Nanobody design against a Chitinophagaceae HTH domain

The target is a helix-turn-helix (HTH) domain-containing protein from Chitinophagaceae, possibly just one domain of it.

Target sequence: MKIYFYRISAIDQCIQSECTGDAQRLATHLGIARSTLFKYLNDMKELGAPIDYCRRRKTFYYKYKGFFMLHFRQR

Starting nanobody: QVQLQESGGGSVQAGGSLRLSCVASGSVSRLDFMDWYRQAPGKQRELVAGISSTGRITYGDFVKGRFTISRDNAKNTVYLQMDSLKPEDTAVYYCAADRSGDGFLSDDYWGHGTQVTVSS

The site spans target helix residues such as Phe38 and Lys45, strand residues such as Tyr53 and Tyr61, and loops carrying Glu18 and Arg55 to Arg57. Numbering runs sequentially along each chain, without an antibody scheme; CDR1 to CDR3 are the nanobody's binding loops. All structures and binding effects here are computed estimates, untested by experiment.

1. Is binding preserved, improved or reduced when binder serine 53 goes to asparagine, alanine 97 to tyrosine and serine 106 to lysine? Greatly reduced, by prediction. Both serines originally hydrogen-bond to target backbone. Larger residues may not fit, but the variant has no reliable pose to show this.

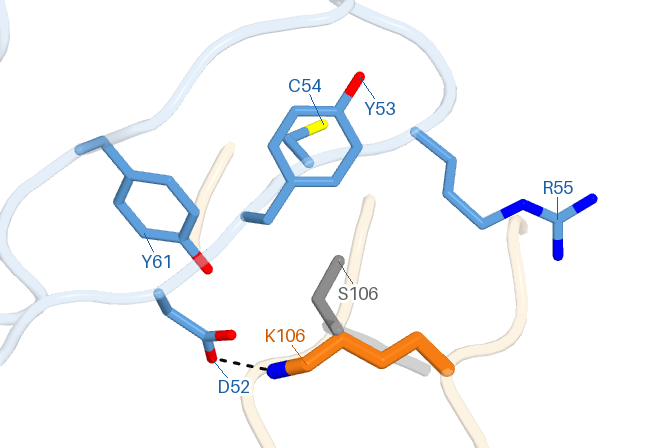
Serine 106 to lysine near target Tyr53 and Arg55, with the old side chain gray, the new orange and target residues blue. Dashes in these pictures mark polar contacts in a single prediction; the text follows the consensus of the predictions, so the two can differ.

2. Does changing binder phenylalanine 33 to tyrosine, glycine 103 to serine and aspartate 108 to threonine make a stronger or weaker binder than the start? Much weaker, as modeled. Threonine cannot keep Asp108's salt bridge to target Arg56, though without a dependable pose the cause stays open.

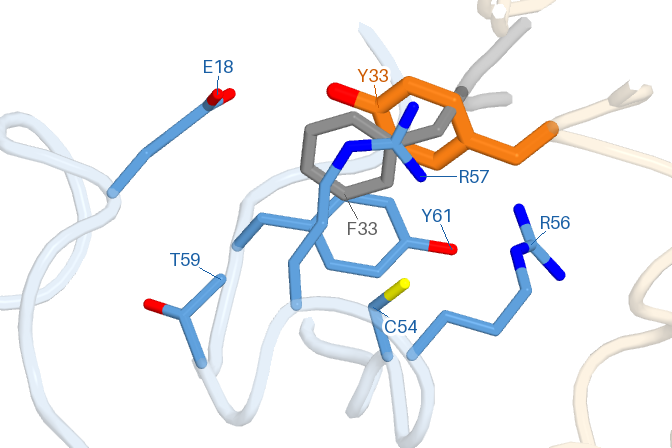
Phenylalanine 33 to tyrosine near target Cys54, Arg57 and Tyr61.

3. Does binder aspartate 32 to glycine strengthen, weaken or preserve binding? It strengthens it, by this estimate, giving a new best design so far. This CDR1 position gives up its hydrogen bond and packing with target Tyr61, and two hydrogen bonds to target Asp52 also go. However, binder Phe33 reaches target Glu18, Phe104 reaches Phe60, and Gly103 bonds to Lys45. Glycine may let the loops settle more comfortably.

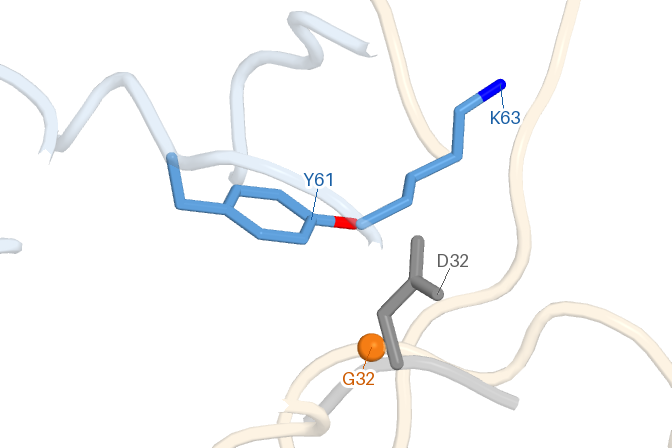
Aspartate 32 to glycine beside target Tyr61 and Lys63.

4. Would binder glycine 32 to leucine, aspartate 35 to leucine and arginine 56 to lysine hurt binding? Yes, they are predicted to hurt badly. No trustworthy pose emerges. One plausible cost is losing Asp35's salt bridges to target Arg56 and Arg57.

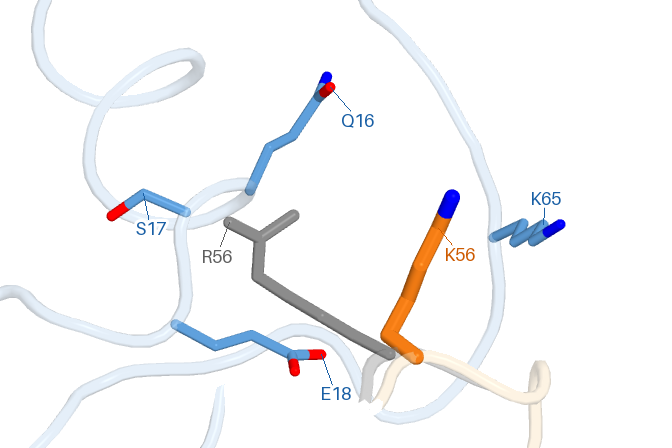
Binder arginine 56 to lysine, overlaid on the earlier pose, near target Ser17 and Glu18.

5. What happens to binding with binder arginine 56 to lysine and serine 100 to glycine? It is predicted to improve, and both edits carry forward. In CDR2, the lysine still rests on target Glu18 but leaves Ser17. In CDR3, glycine drops serine's hydrogen bond to target Asp52, while binder Arg30 gains packing on target Tyr64. Added flexibility may help, though neither edit is isolated.

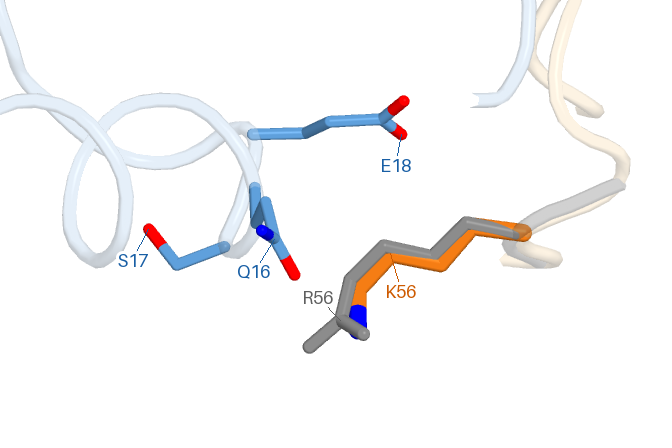
Binder arginine 56 to lysine near target Gln16, Ser17 and Glu18.

6. With binder arginine 30 to serine, glycine 32 to asparagine and lysine 56 to arginine, is the variant stronger or weaker than the best design so far? Much weaker, by prediction. The asparagine hydrogen-bonds to target Tyr61 and the arginine to Ser17's backbone, but Ser30 loses hold of target Lys63 and Tyr64. New hydrogen bonds do not guarantee a better design.

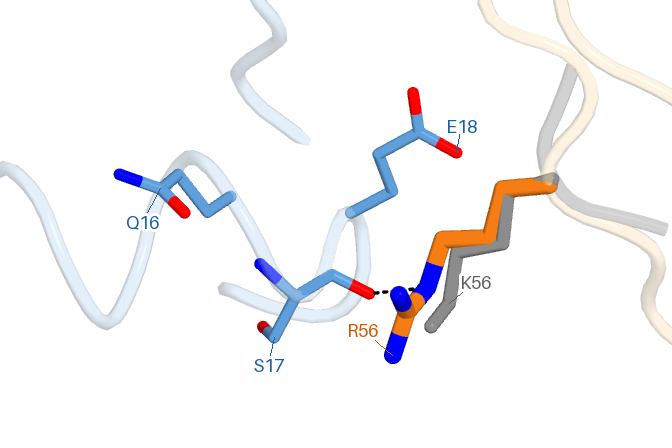
Binder lysine 56 to arginine beside target Ser17 and Glu18.

7. What is the best estimate for binder alanine 96 to valine, arginine 99 to glutamine and leucine 105 to glutamate? They strengthen modeled binding greatly, and all carry forward. Leu105 only grazes target Tyr53, whereas Glu105 forms a salt bridge with target Arg55. Val96 still contacts target Arg56, and position 99 has no lasting contact either way. Binder Phe104 and Ser106 gain backbone hydrogen bonds with target Tyr53. A more negative CDR3 plausibly suits this arginine-rich patch, though the edits share the credit.

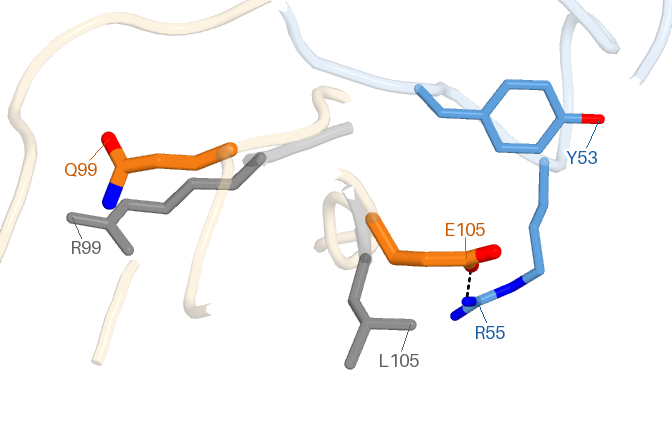
Leucine 105 to glutamate and arginine 99 to glutamine, with target Tyr53 and Arg55.

8. Would binder phenylalanine 33 to alanine, lysine 56 to arginine and glycine 100 to serine hurt? Yes, severely, according to the prediction, which finds no convincing pose. Phe33 lies against target Glu18, Cys54, Arg57, Thr59 and Tyr61, a surface alanine is probably too small to cover.

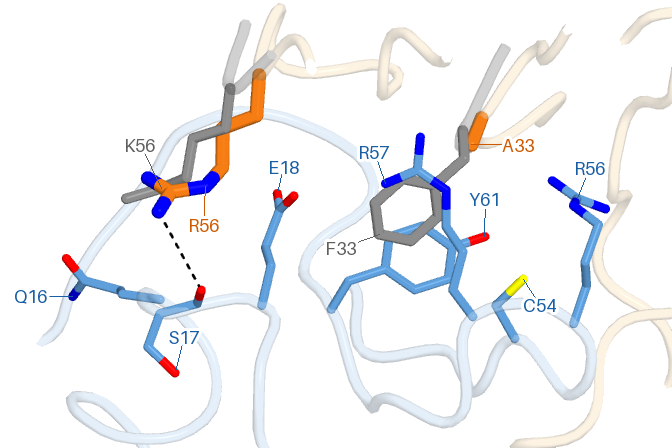
Binder phenylalanine 33 to alanine and lysine 56 to arginine, near target Glu18, Cys54 and Tyr61.

9. Is binding preserved, improved or reduced following binder glycine 100 to proline? Sharply reduced, as modeled. Glycine just brushes target Asp52, while proline presses against Asp52 and Lys63. The extra contact does not explain the drop; the loop may need a backbone shape that glycine allows.

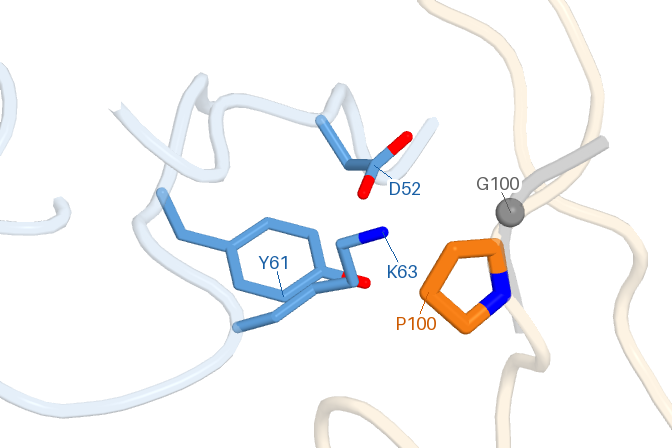
Glycine 100 to proline near target Asp52, Tyr61 and Lys63.

10. Do binder valine 96 to alanine and aspartate 98 to glutamate give a stronger or weaker variant? Far weaker, by prediction. Both positions keep their contacts, including the salt bridge from 98 to target Arg56. Yet binder Phe104 and Ser106 lose their backbone pairing with target Tyr53, suggesting that small size changes shift CDR3.

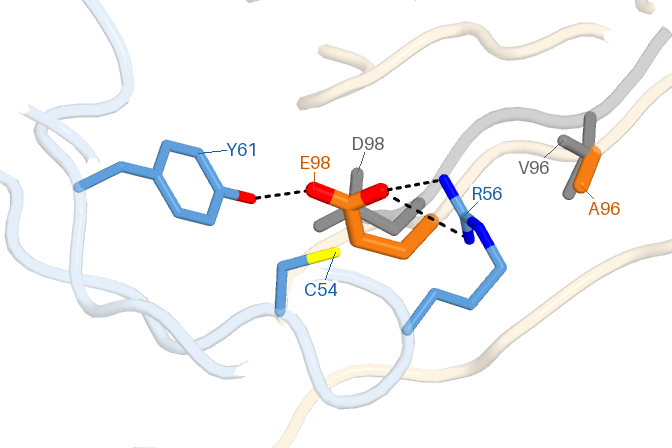
Valine 96 to alanine and aspartate 98 to glutamate, near target Cys54, Arg56 and Tyr61.

11. Does binder serine 106 to phenylalanine strengthen, weaken or preserve binding? It weakens it greatly, by this estimate. Serine hydrogen-bonds to target Tyr53's backbone, whereas phenylalanine merely skims Tyr53 and Arg55. Binder Phe104 also leaves target Leu41. A small polar residue seems better suited to this strand edge.

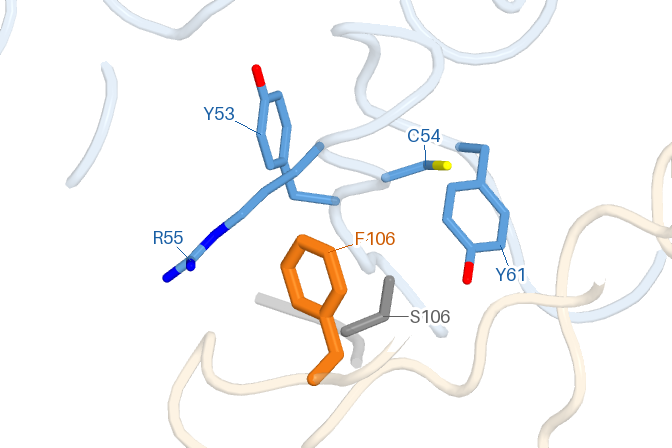
Serine 106 to phenylalanine near target Tyr53 and Arg55.

12. Would binder aspartate 98 to isoleucine hurt binding? Yes, it is predicted to hurt a lot. Isoleucine contacts target Cys54 and Tyr61, but loses aspartate's salt bridge to Arg56 and hydrogen bond to Tyr61. Hydrophobic contact appears a poor substitute for those polar bonds.

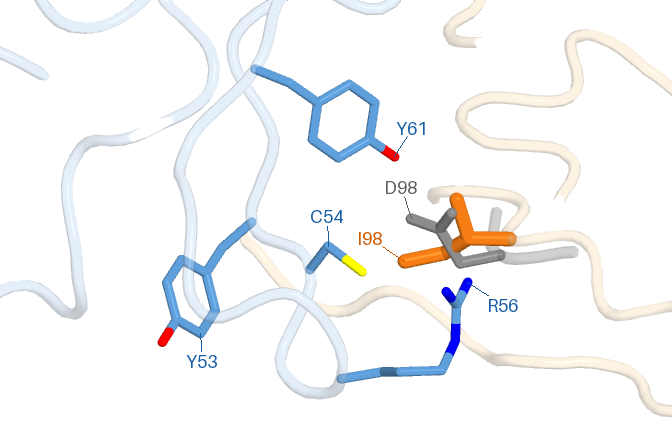
Aspartate 98 to isoleucine among target Cys54, Arg56 and Tyr61.

13. How does binding respond to binder arginine 30 to leucine? It is reduced in the model. Both side chains lie against target Lys63 and Tyr64, so the contacts leave the decline unexplained.

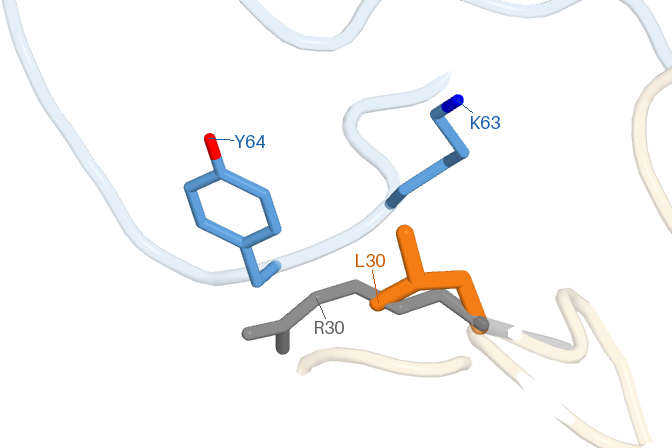
Arginine 30 to leucine beside target Lys63 and Tyr64.

14. Is the binder glycine 100 to arginine variant stronger or weaker than the best design so far? Much weaker, as computed. Arginine adds a salt bridge to target Asp52 but brings positive charge near target Lys45. Repulsion may contribute, although proline's similar result points to the loss of glycine itself.

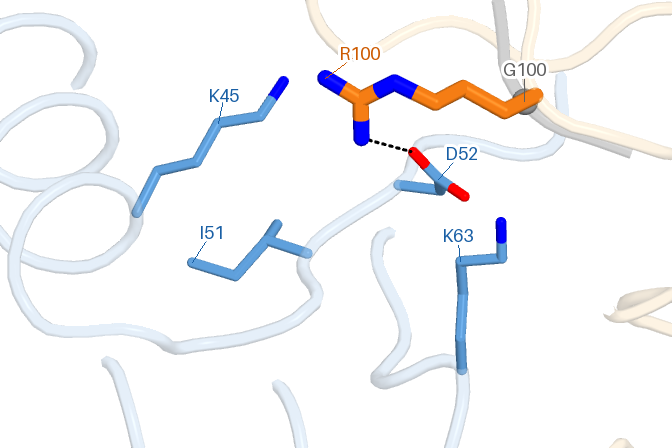
Glycine 100 to arginine near target Lys45 and Asp52.

15. Do binder phenylalanine 33 to leucine, lysine 56 to valine and glycine 100 to phenylalanine strengthen, weaken or preserve binding? They weaken it considerably, by this estimate. Leu33 keeps target Cys54 and Tyr61 but loses Glu18, Arg57 and Thr59. Val56 still touches target Glu18, and Phe100 meets Asp52, Tyr61 and Lys63. Both the smaller residue at 33 and the lost glycine are plausible causes.

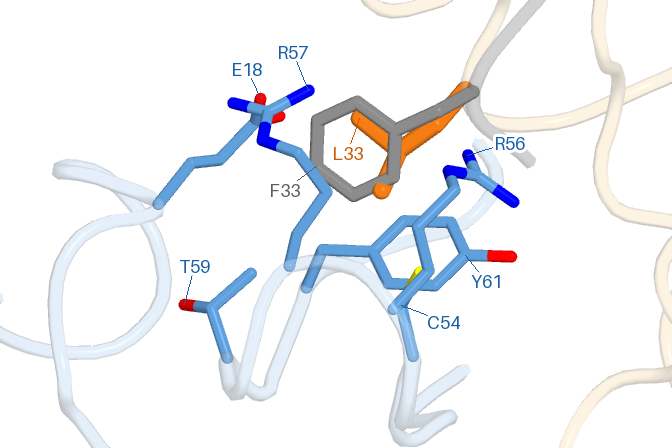
Phenylalanine 33 to leucine near target Glu18, Cys54, Arg57, Thr59 and Tyr61.

16. Would binder leucine 31 to proline, serine 106 to aspartate and aspartate 108 to phenylalanine hurt? Yes, heavily, by prediction. Position 31 has no stable contact before or after. Asp106 bonds to the backbone of target Arg55 instead of Tyr53, and Phe108 touches target Arg56 without the former salt bridge. Either lost interaction could matter.

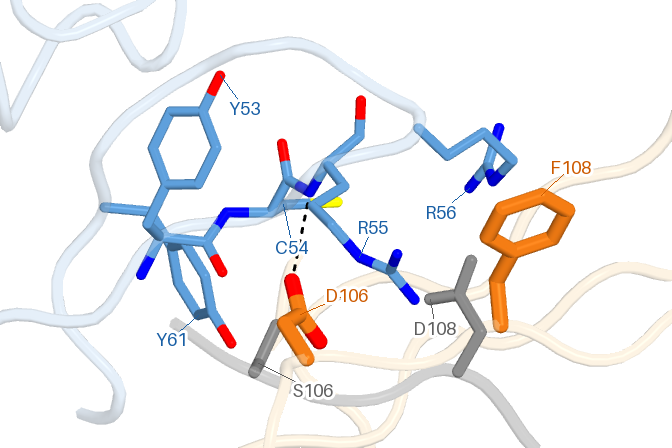
Serine 106 to aspartate and aspartate 108 to phenylalanine, near target Tyr53, Arg55 and Arg56.

17. Is binding preserved, improved or reduced following binder serine 52 to tryptophan, threonine 58 to valine and serine 106 to isoleucine? Greatly reduced, by prediction, with no credible pose. Thr58 hardly meets target Arg57, but the serines hydrogen-bond to target Glu18 and Tyr53, and bulky replacements may disrupt those bonds.

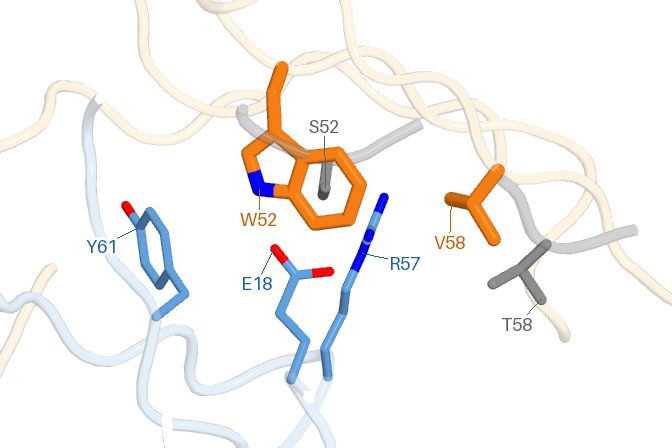
Serine 52 to tryptophan and threonine 58 to valine, near target Glu18 and Arg57.

18. Do binder glycine 32 to threonine and phenylalanine 104 to leucine make a stronger or weaker variant? Far weaker, as modeled. Thr32 adds packing on target Tyr61 and Lys63. Leu104 keeps its backbone bond to target Tyr53 and contact with Lys45, but loses Phe38, Leu41, Asn42 and Ile51. Leucine probably underfills that patch, though the threonine may also cost something.

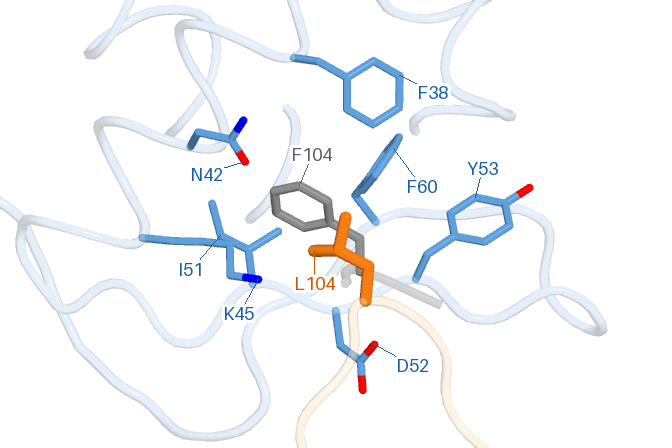
Phenylalanine 104 to leucine near target Phe38, Asn42, Lys45 and Ile51.

The best design overall is variant 7, which carries Gly32, Lys56, Val96, Gln99, Gly100 and Glu105. It has a confidently modeled interface and is predicted to bind far better than the start.

Final nanobody: QVQLQESGGGSVQAGGSLRLSCVASGSVSRLGFMDWYRQAPGKQRELVAGISSTGKITYGDFVKGRFTISRDNAKNTVYLQMDSLKPEDTAVYYCVADQGGDGFESDDYWGHGTQVTVSS

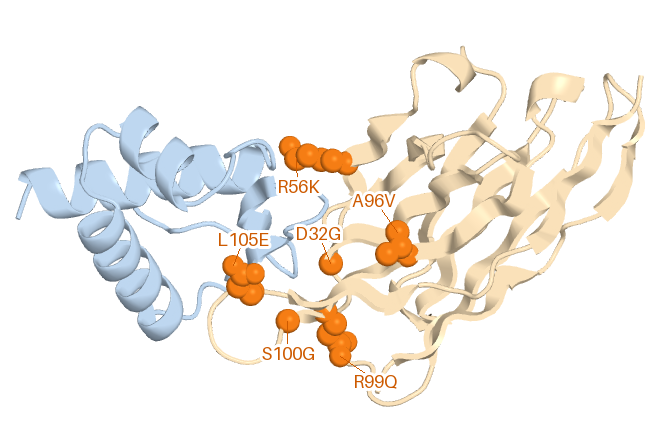
The final complex, with the target pale blue, the binder pale orange and side chains that differ from the start as orange spheres.

The predictions favor acidic binder residues facing the target's arginine loop: Asp35 against Arg56 and Arg57, Asp98 and Asp108 against Arg56, and Glu105 and Asp107 against Arg55. They also favor two binder phenylalanines, Phe33 over target Cys54 and Tyr61, and Phe104 against the target helix and Ile51, although neither is varied alone.

Small polar binder residues suit the hydrogen-bonding positions, with Ser106 along target Tyr53's backbone and Ser52 and Thr54 at target Glu18. Glycine is preferred at binder positions 32 and 100, and arginine over leucine at 30. The models argue against swapping the acids at the arginine loop for hydrophobic residues, shrinking the phenylalanines, or adding bulk at 100 or 106, even when doing so creates new contacts.